# A nanobody against an LEA-2 domain protein

The target is Late embryogenesis abundant protein LEA-2 subgroup domain-containing protein: MAAIPVNIVVDRHANFDVTFFITNKDGTPLNMVGYTGEAHFKKSYSATASVQVPLVFVNRTSGEIGISMTGAETGVLDRRRYVYDILLESPQGYKTRVIEGIVEVNPGVSS

The starting nanobody binder, numbered sequentially along its chain, is: QLQLVESGGGLVQPGGSLRLSCEASGFSVTISAMGWYRQAPGKQRELVAFINTRGNIYYADSVKGRFTISRDNAKNTVYLQMNSLRPEDTAIYYCAKISPYEVEYLTIYIPYWGKGTPVTVSS

Modelled complex:
């Protein structure tokens, strides 16, 4: 099954954090020791340029993963809307797109 | 309209206790996965405890044996009893409604957080 669609809202120039929790099917936390991962924002799925955003393994043994951006990093988002995804890779090289969606960017007044 | 309102936070000395409450509206806590997260200054928001729709409970290792999550069906409320508090428990605590989604043989949990209630553990 494809990644689940999760839309997020980012306030431009403000810090942004979101955290997800992952388990095996039996409800036990996914142990992500040895995993790598990527998160990217693109203006469209066909765009060649992407913004690679910080993917944080908040707690690898408890299956906690997230996106963390500083105000400077959110400040570079000059469109009102991006598509994004999160791709994980197991220590054995098995890749799974776990989350995808739309980023709505609120431009704000202050910077 | 879905709302989560946390209360019960405050200042407490090390070794003390607090009970956090989360009153939900717009949905039933008894048939929902519910949890507590916390965020200390400069750190990522982390899962503290959750109870799934089947009633199975998870605690983070850092709080296991000290914290207890529970539900009160009549009040549509979730609690976090926090005992033997330590300075490292200082954080903003967020109640969450947690929505599970299946991706292959994994389950991804998406939180919807309340506004949070601050807890400070200090002498």
């Amino acid at each position: 099954m494809a990644a689940i669609p999760v839309n997020i809202v980012v306030d431009r120039h403000a810090n942004f954090d979101v955290t997800f929790f992952i388990t095996n099917k039996d409800g036990t936390p996914l142990n992500m020791v040895g995993y790598t991962g990527e998160a990217h924002f693109k203006k469209s799925y066909s765009a060649t340029a992407s913004v690679q955003v910080p993917l944080v393994f908040v707690n690898r043994t408890s299956g906690e993963i997230g996106i963390s951006m500083t105000g400077a990093e959110t400040g570079v988002l000059d469109r009102r809307r991006y598509v994004y995804d999160i791709l994980l890779e197991s220590p054995q090289g098995y890749k799974t797109r776990v989350i995808e969606g739309i980023v709505e960017v609120n431009p704000g007044v202050s910077s | 309209q879905l709302q989560l309102v946390e209360s019960g936070g405050g200042l407490v000395q090390p070794g003390g206790s607090l009970r956090l409450s989360c009153e939900a509206s717009g949905f039933s806590v008894t048939i929902s996965a519910m949890g507590w997260y916390r965020q200390a200054p400069g750190k990522q928001r982390e899962l503290v405890a959750f109870i799934n729709t089947r009633g199975n409970i998870y605690y983070a290792d850092s709080v296991k044996g000290r914290f207890t999550i529970s539900r009160d069906n009549a009040k549509n409320t979730v609690y976090l009893q926090m005992n033997s508090l330590r300075p490292e428990d200082t954080a903003i605590y967020y109640c969450a409604k947690i929505s599970p989604y299946e991706v292959e043989y994994l389950t991804i949990y998406i939180p919807y957080w309340g506004k949070g209630t601050p807890v400070t553990v200090s002498s």

All structures and binding outcomes here are computed predictions, not measurements.

## The binder's CDR3 and CDR2 loops

Is it bad news for binding to give the binder leucine in place of Tyr101, lysine in place of Val103 and leucine in place of Thr107? Yes, predicted binding suffers badly. Originally, Tyr101 and Val103 rest against target Ile4, and Thr107 forms a backbone hydrogen bond with target Thr23. The new design cannot be placed reliably, and no single swap can be blamed.

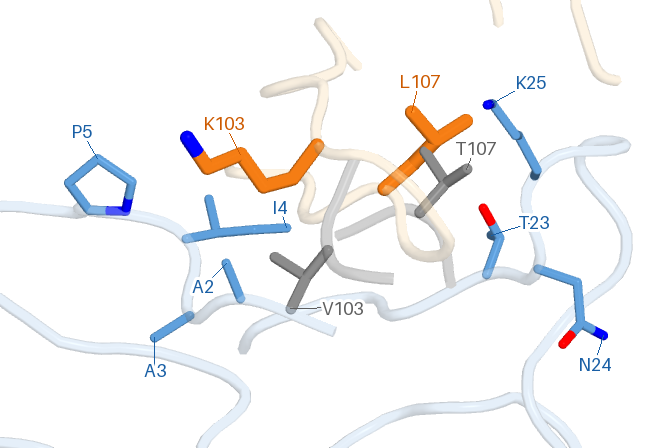
Leucine in place of Thr107 and lysine in place of Val103 near target Ile4 and Thr23, with old side chains gray, new ones orange and target residues blue. Dashes in these pictures mark polar contacts in a single prediction; the text counts only contacts that most of the models share.

Does asparagine in place of Thr107 bring stronger binding than the parent sequence, still the starting design? No, modelled binding weakens sharply, leaving no dependable complex. Threonine's branched side chain favors an extended backbone, which may support the pairing with target Thr23.

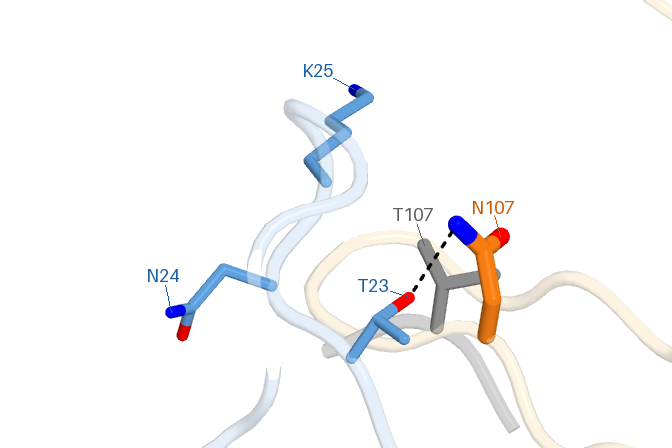
Asparagine in place of Thr107, beside target Thr23, Asn24 and Lys25.

How does affinity change with tyrosine in place of Phe50, glutamate in place of Tyr101 and leucine in place of Ile108? It is predicted to fall steeply. In the parent, Phe50 meets target Phe21, Tyr101 meets target Ile4, and Ile108 lies against target Ile22, Val98 and Ile99. Added polarity or altered shape could disturb these hydrophobic contacts, but the new arrangement is uncertain.

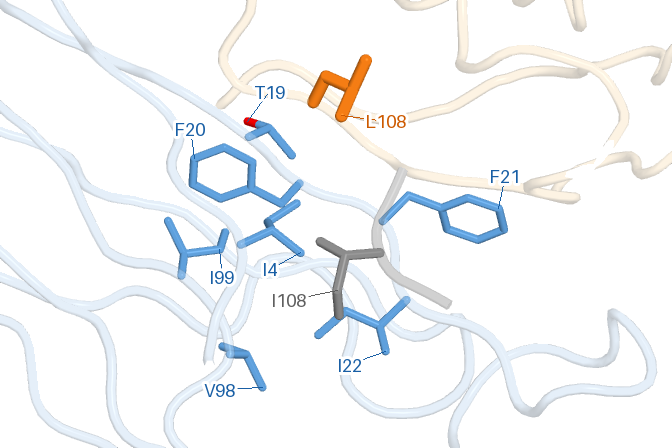
Leucine in place of Ile108, overlaid on the parent's pose near target Ile22, Val98 and Ile99.

What is the effect of glycine in place of Tyr58 and prolines in place of Val103 and Tyr109? Computed affinity decreases greatly, with no clear docking position. The replaced residues touch target Pro29, Ile4 and Phe21, respectively. Proline lacks the amide hydrogen used in strand pairing, so it may break Tyr109's backbone link to target Phe21, though the other swaps could also matter.

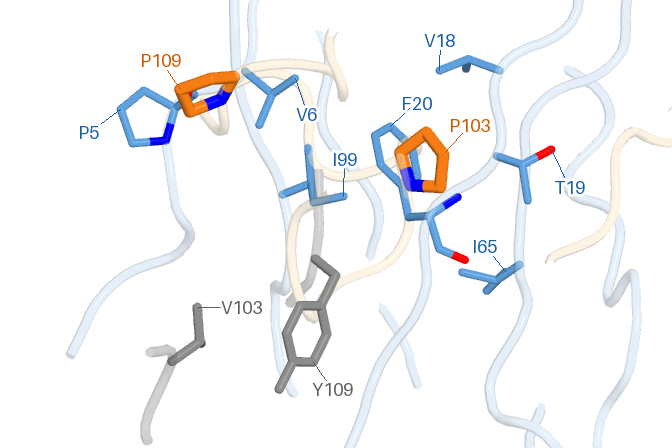
Prolines in place of Tyr109 and Val103, overlaid on the parent's pose with target Val6, Thr19 and Phe20.

Does aspartate in place of Thr107 spell trouble for binding? Yes, predicted binding is far weaker. Target Lys25 offers a positive charge nearby, yet no trustworthy complex emerges. Like asparagine, aspartate may support the pairing with target Thr23 poorly in this parent.

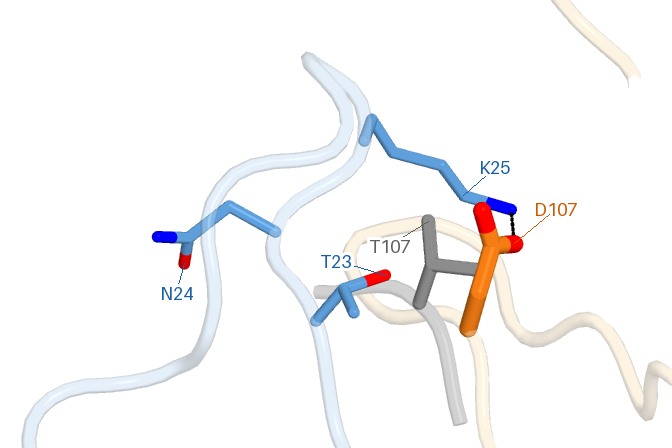
Aspartate in place of Thr107, beside target Thr23, Asn24 and Lys25.

Do isoleucine in place of Tyr101 and threonine in place of Val103 strengthen binding? No, it is expected to weaken greatly. Both original residues contact target Ile4, which may be less suited to a loop that has lost a ring and turned more polar at 103. The new geometry is too uncertain to confirm this.

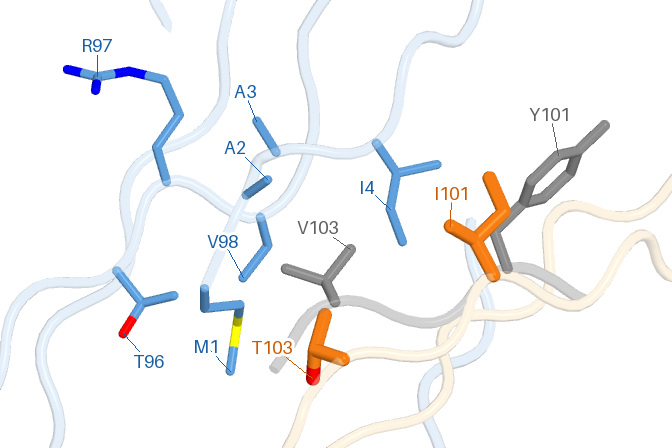
Isoleucine in place of Tyr101 and threonine in place of Val103, near target Ala3 and Ile4.

How does glycine in place of Val103 change affinity? The prediction leaves it about the same. Glycine only grazes target Ile4 and Lys25, while binder Tyr101 shifts from target Ile4 to Val6, and binder Tyr105 and Leu106 reach target Met1. These gains may offset the lost packing and two hydrogen bonds lost elsewhere. The swap is not kept.

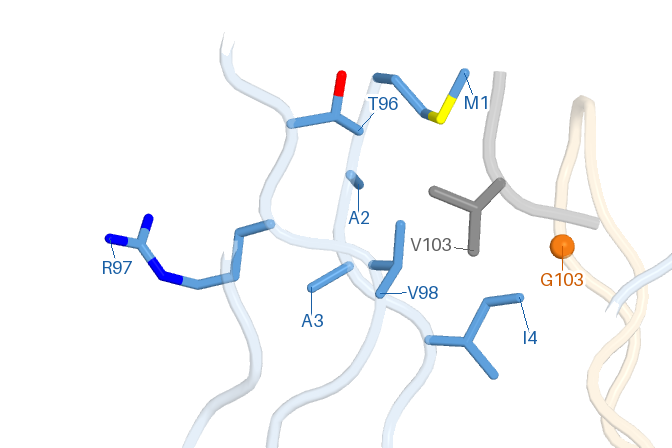
Glycine in place of Val103, near target Met1, Ala3 and Ile4.

What do phenylalanine in place of Tyr101 and aspartate in place of Thr107 do to affinity? Modelled affinity drops sharply, and the contacts with target Ile4 and Thr23 can no longer be traced. Aspartate alone also causes a large loss, so this says little about removing tyrosine's hydroxyl.

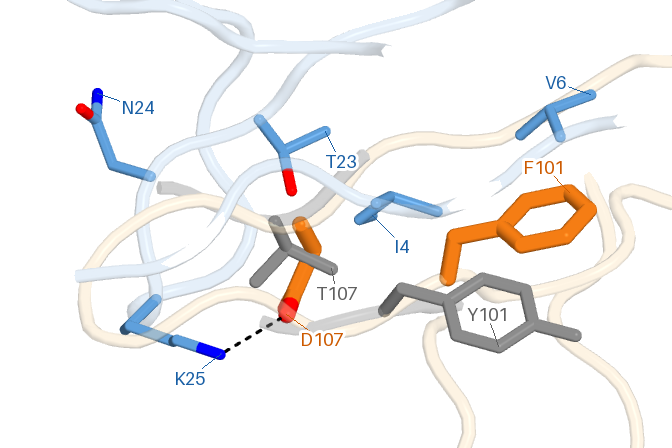
Phenylalanine in place of Tyr101 and aspartate in place of Thr107, with target Ile4, Val6 and Lys25.

Is binding hurt by phenylalanine in place of Tyr58, proline in place of Tyr101 and isoleucine in place of Val103? Yes, predicted binding suffers heavily, and the binder's placement becomes unclear. The parent uses these positions to contact target Pro29 and Ile4. Proline is the most drastic change chemically, but its effect is not isolated.

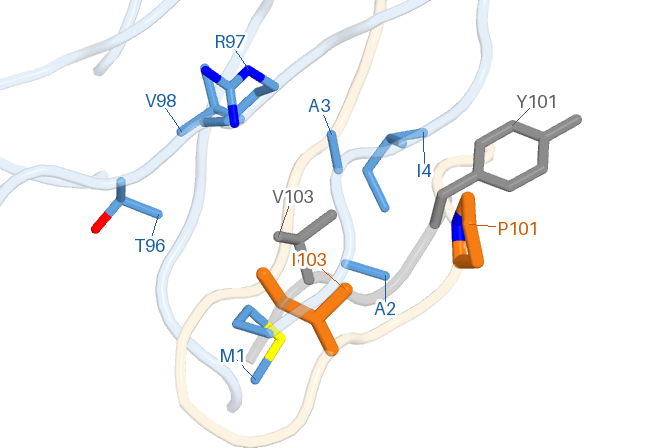
Proline in place of Tyr101 and isoleucine in place of Val103, near target Ala3 and Ile4.

## Around target Phe21 and Lys25

Does phenylalanine in place of Ile98, in CDR3, bring stronger binding? Yes, stronger binding is predicted, and this design becomes the parent sequence. Isoleucine makes no lasting target contact, whereas the ring brushes target Phe21. Binder Tyr58 gains target Ser62, but other contacts disappear, including Val103's with target Ile4. The contacts alone do not explain the gain; perhaps the ring steadies the base of CDR3.

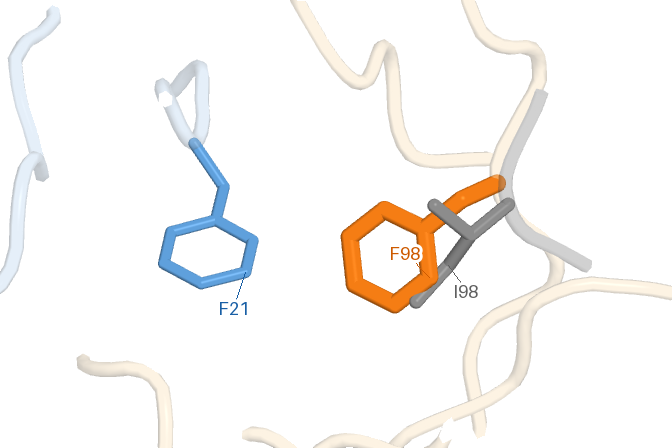
Phenylalanine in place of Ile98, beside target Phe21.

How does affinity respond to tryptophan in place of Phe50, tyrosine in place of Leu106 and lysine in place of Pro111? It is computed to fall a long way, without a credible bound structure. In the parent, Phe50 touches target Phe21, Leu106 touches target Ile22 and Leu30, and Pro111 touches target Thr19. Every replacement is larger, so crowding is plausible.

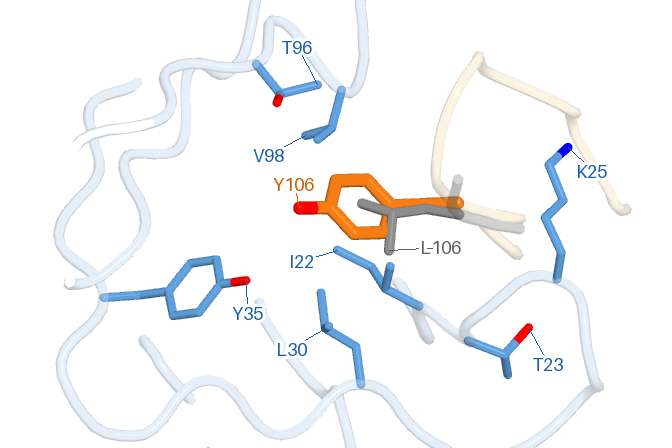
Tyrosine in place of Leu106, near target Ile22 and Leu30.

What effect does aspartate in place of Thr107 have in this parent? Predicted affinity hardly changes, and the swap is not kept. The backbone bond to target Thr23 survives and a salt bridge forms with target Lys25, while hydrogen bonds to target Glu64 and Tyr94 are lost. Phe98 apparently makes a previously damaging swap tolerable.

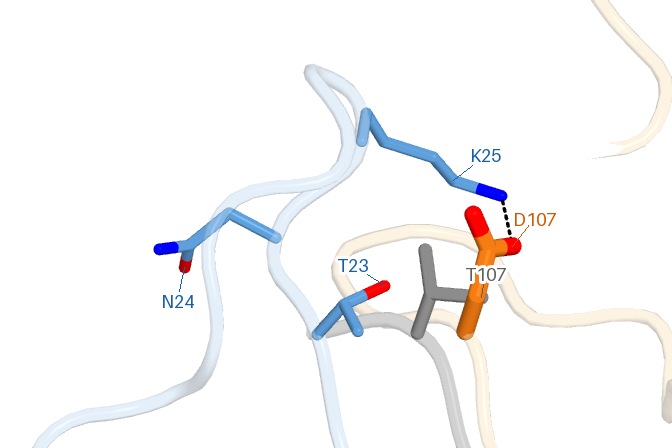
Aspartate in place of Thr107, with target Thr23, Asn24 and Lys25.

Are phenylalanine in place of Tyr109 and valine in place of Pro111 bad news? Yes, modelled binding suffers greatly. Phe109 retains the contacts with target Phe21 and Thr23, and Val111 even adds a backbone bond to target Thr19. Bonds to target Glu64 and Tyr94 vanish, but they also do in the preceding design, so the contacts leave this drop unexplained.

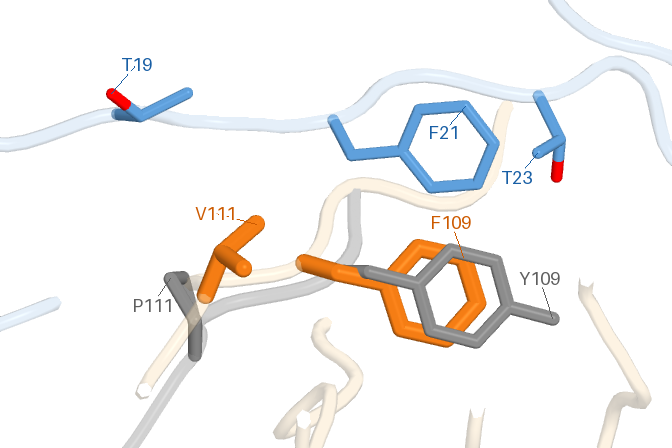
Phenylalanine in place of Tyr109 and valine in place of Pro111, along target Thr19, Phe21 and Thr23.

Do phenylalanine in place of Tyr101 and aspartate in place of Thr107 strengthen this parent's binding? No, predicted binding roughly matches the parent sequence, which stays. Phe101 covers target Ile4 and Val6 as tyrosine does, suggesting the hydroxyl is dispensable. Asp107 again pairs with target Lys25, without a net benefit.

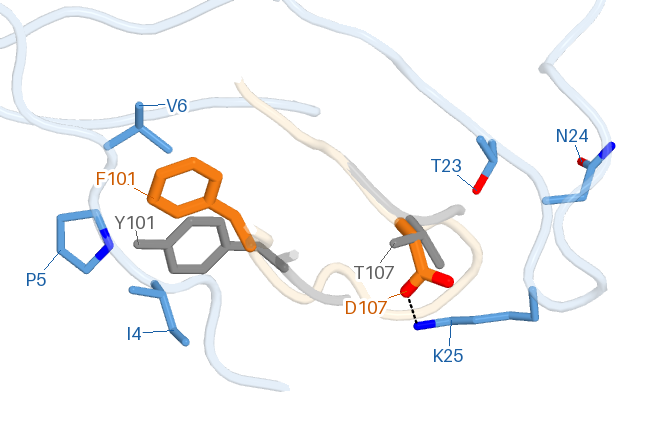
Phenylalanine in place of Tyr101 and aspartate in place of Thr107, near target Ile4, Val6 and Lys25.

How do lysine in place of Arg54, tryptophan in place of Phe98 and lysine in place of Tyr109 change affinity? They are expected to lower it severely, and the binding mode is unresolved. Arg54 has no consistent target partner in the parent, but Phe98 and Tyr109 both border target Phe21. Extra bulk or charge could disrupt that aromatic cluster.

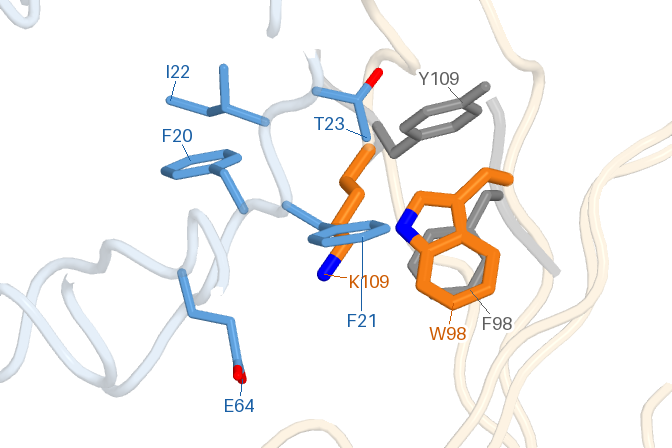
Tryptophan in place of Phe98 and lysine in place of Tyr109, overlaid on the parent's pose near target Phe21 and Thr23.

## CDR3 between the target's N-terminus and Lys25

What is the effect of glycine in place of Val103 with leucine in place of Thr107? Computed affinity increases, and both swaps enter the parent sequence. Position 103 trades contact with target Ala3 for a backbone hydrogen bond to target Lys25. Leu107 keeps the bond to target Thr23 and leans on that lysine, which also gains a salt bridge with binder Glu102. Glycine's flexibility may allow this rearrangement, though neither swap is tested alone in this parent.

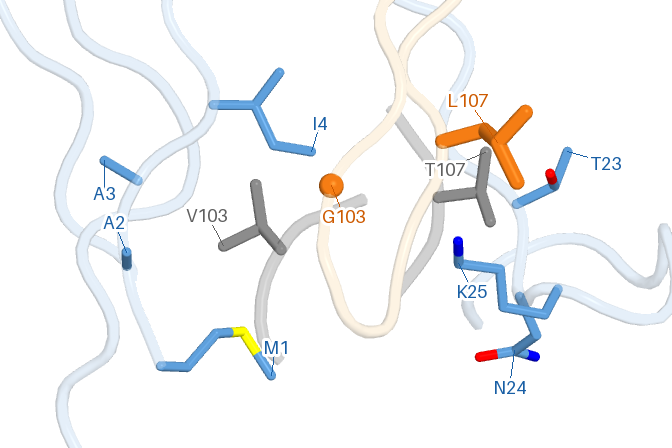
Glycine in place of Val103 and leucine in place of Thr107, with target Ala3, Thr23 and Lys25.

Is binding harmed by phenylalanine in place of Tyr101, aspartate in place of Leu107 and valine in place of Ile108? No, good news: predicted binding rises, and all three are carried forward. Phe101 stays on target Val6, and Asp107 takes over the salt bridge to target Lys25 from binder Glu102. The smaller Val108 loses target Val6 but retains target Ile4, Phe20, Ile22 and Ile99. Phe101 with Asp107 is neutral in the previous parent, but the changed background prevents crediting valine alone.

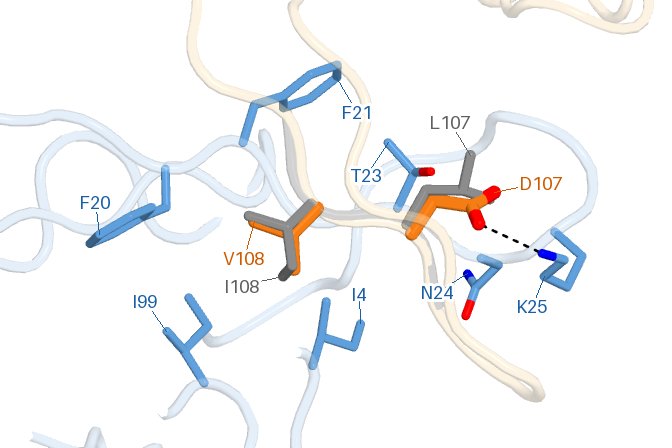
Aspartate in place of Leu107 and valine in place of Ile108, with target Phe20, Lys25 and Ile99.

## The CDR2 side of the interface

Do leucine in place of Phe50 and histidine in place of Arg54 bring stronger binding? No, modelled binding weakens greatly. Leu50 still touches target Phe21 but offers no aromatic ring. His54 avoids arginine's like-charge encounter with target Lys25, yet loses the hydrogen bond to its backbone, and binder Asn56 leaves target Asp26. Either swap could be responsible.

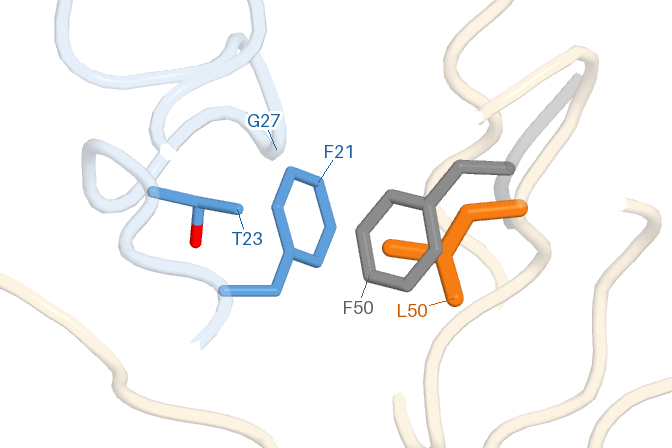
Leucine in place of Phe50, near target Phe21, Thr23 and Gly27.

## The interface as a whole

The best design carries Phe98, Phe101, Gly103, Asp107 and Val108, and is predicted to bind far better than the start, with a confidently modelled interface: QLQLVESGGGLVQPGGSLRLSCEASGFSVTISAMGWYRQAPGKQRELVAFINTRGNIYYADSVKGRFTISRDNAKNTVYLQMNSLRPEDTAIYYCAKFSPFEGEYLDVYIPYWGKGTPVTVSS

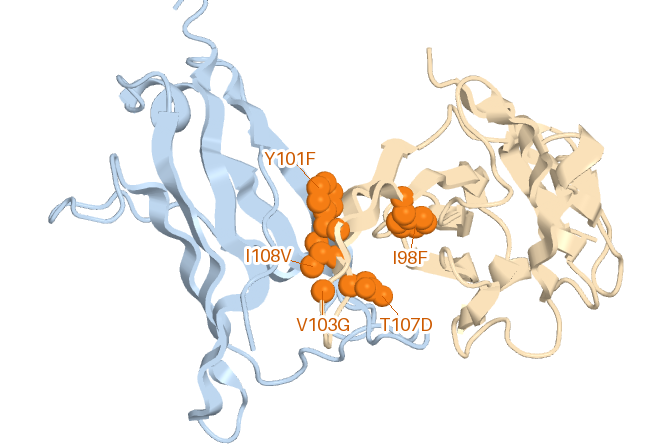
The final complex, with the target pale blue, the binder pale orange and side chains that differ from the start as orange spheres.

The predictions favor a CDR3 that pairs with the target's strand, joining the backbones of binder positions 107 and 109 to target Thr23 and Phe21. Aliphatic side chains at binder 106, 108 and 110 cover the hydrophobic surface around target Phe20 and Ile22. Binder Phe50, Phe98 and Tyr109 surround target Phe21, with Phe98 the only swap shown to help on its own.

They also favor an aromatic ring at binder 101 against target Val6 and, in combination with the other swaps, Gly103 and Asp107 to engage target Lys25. They argue against replacing Thr107 without Phe98 present. Designs that alter Phe50, Tyr109 or Pro111, or put a nonaromatic residue at 101, are all predicted to bind far worse, although each of those changes is tested only alongside others.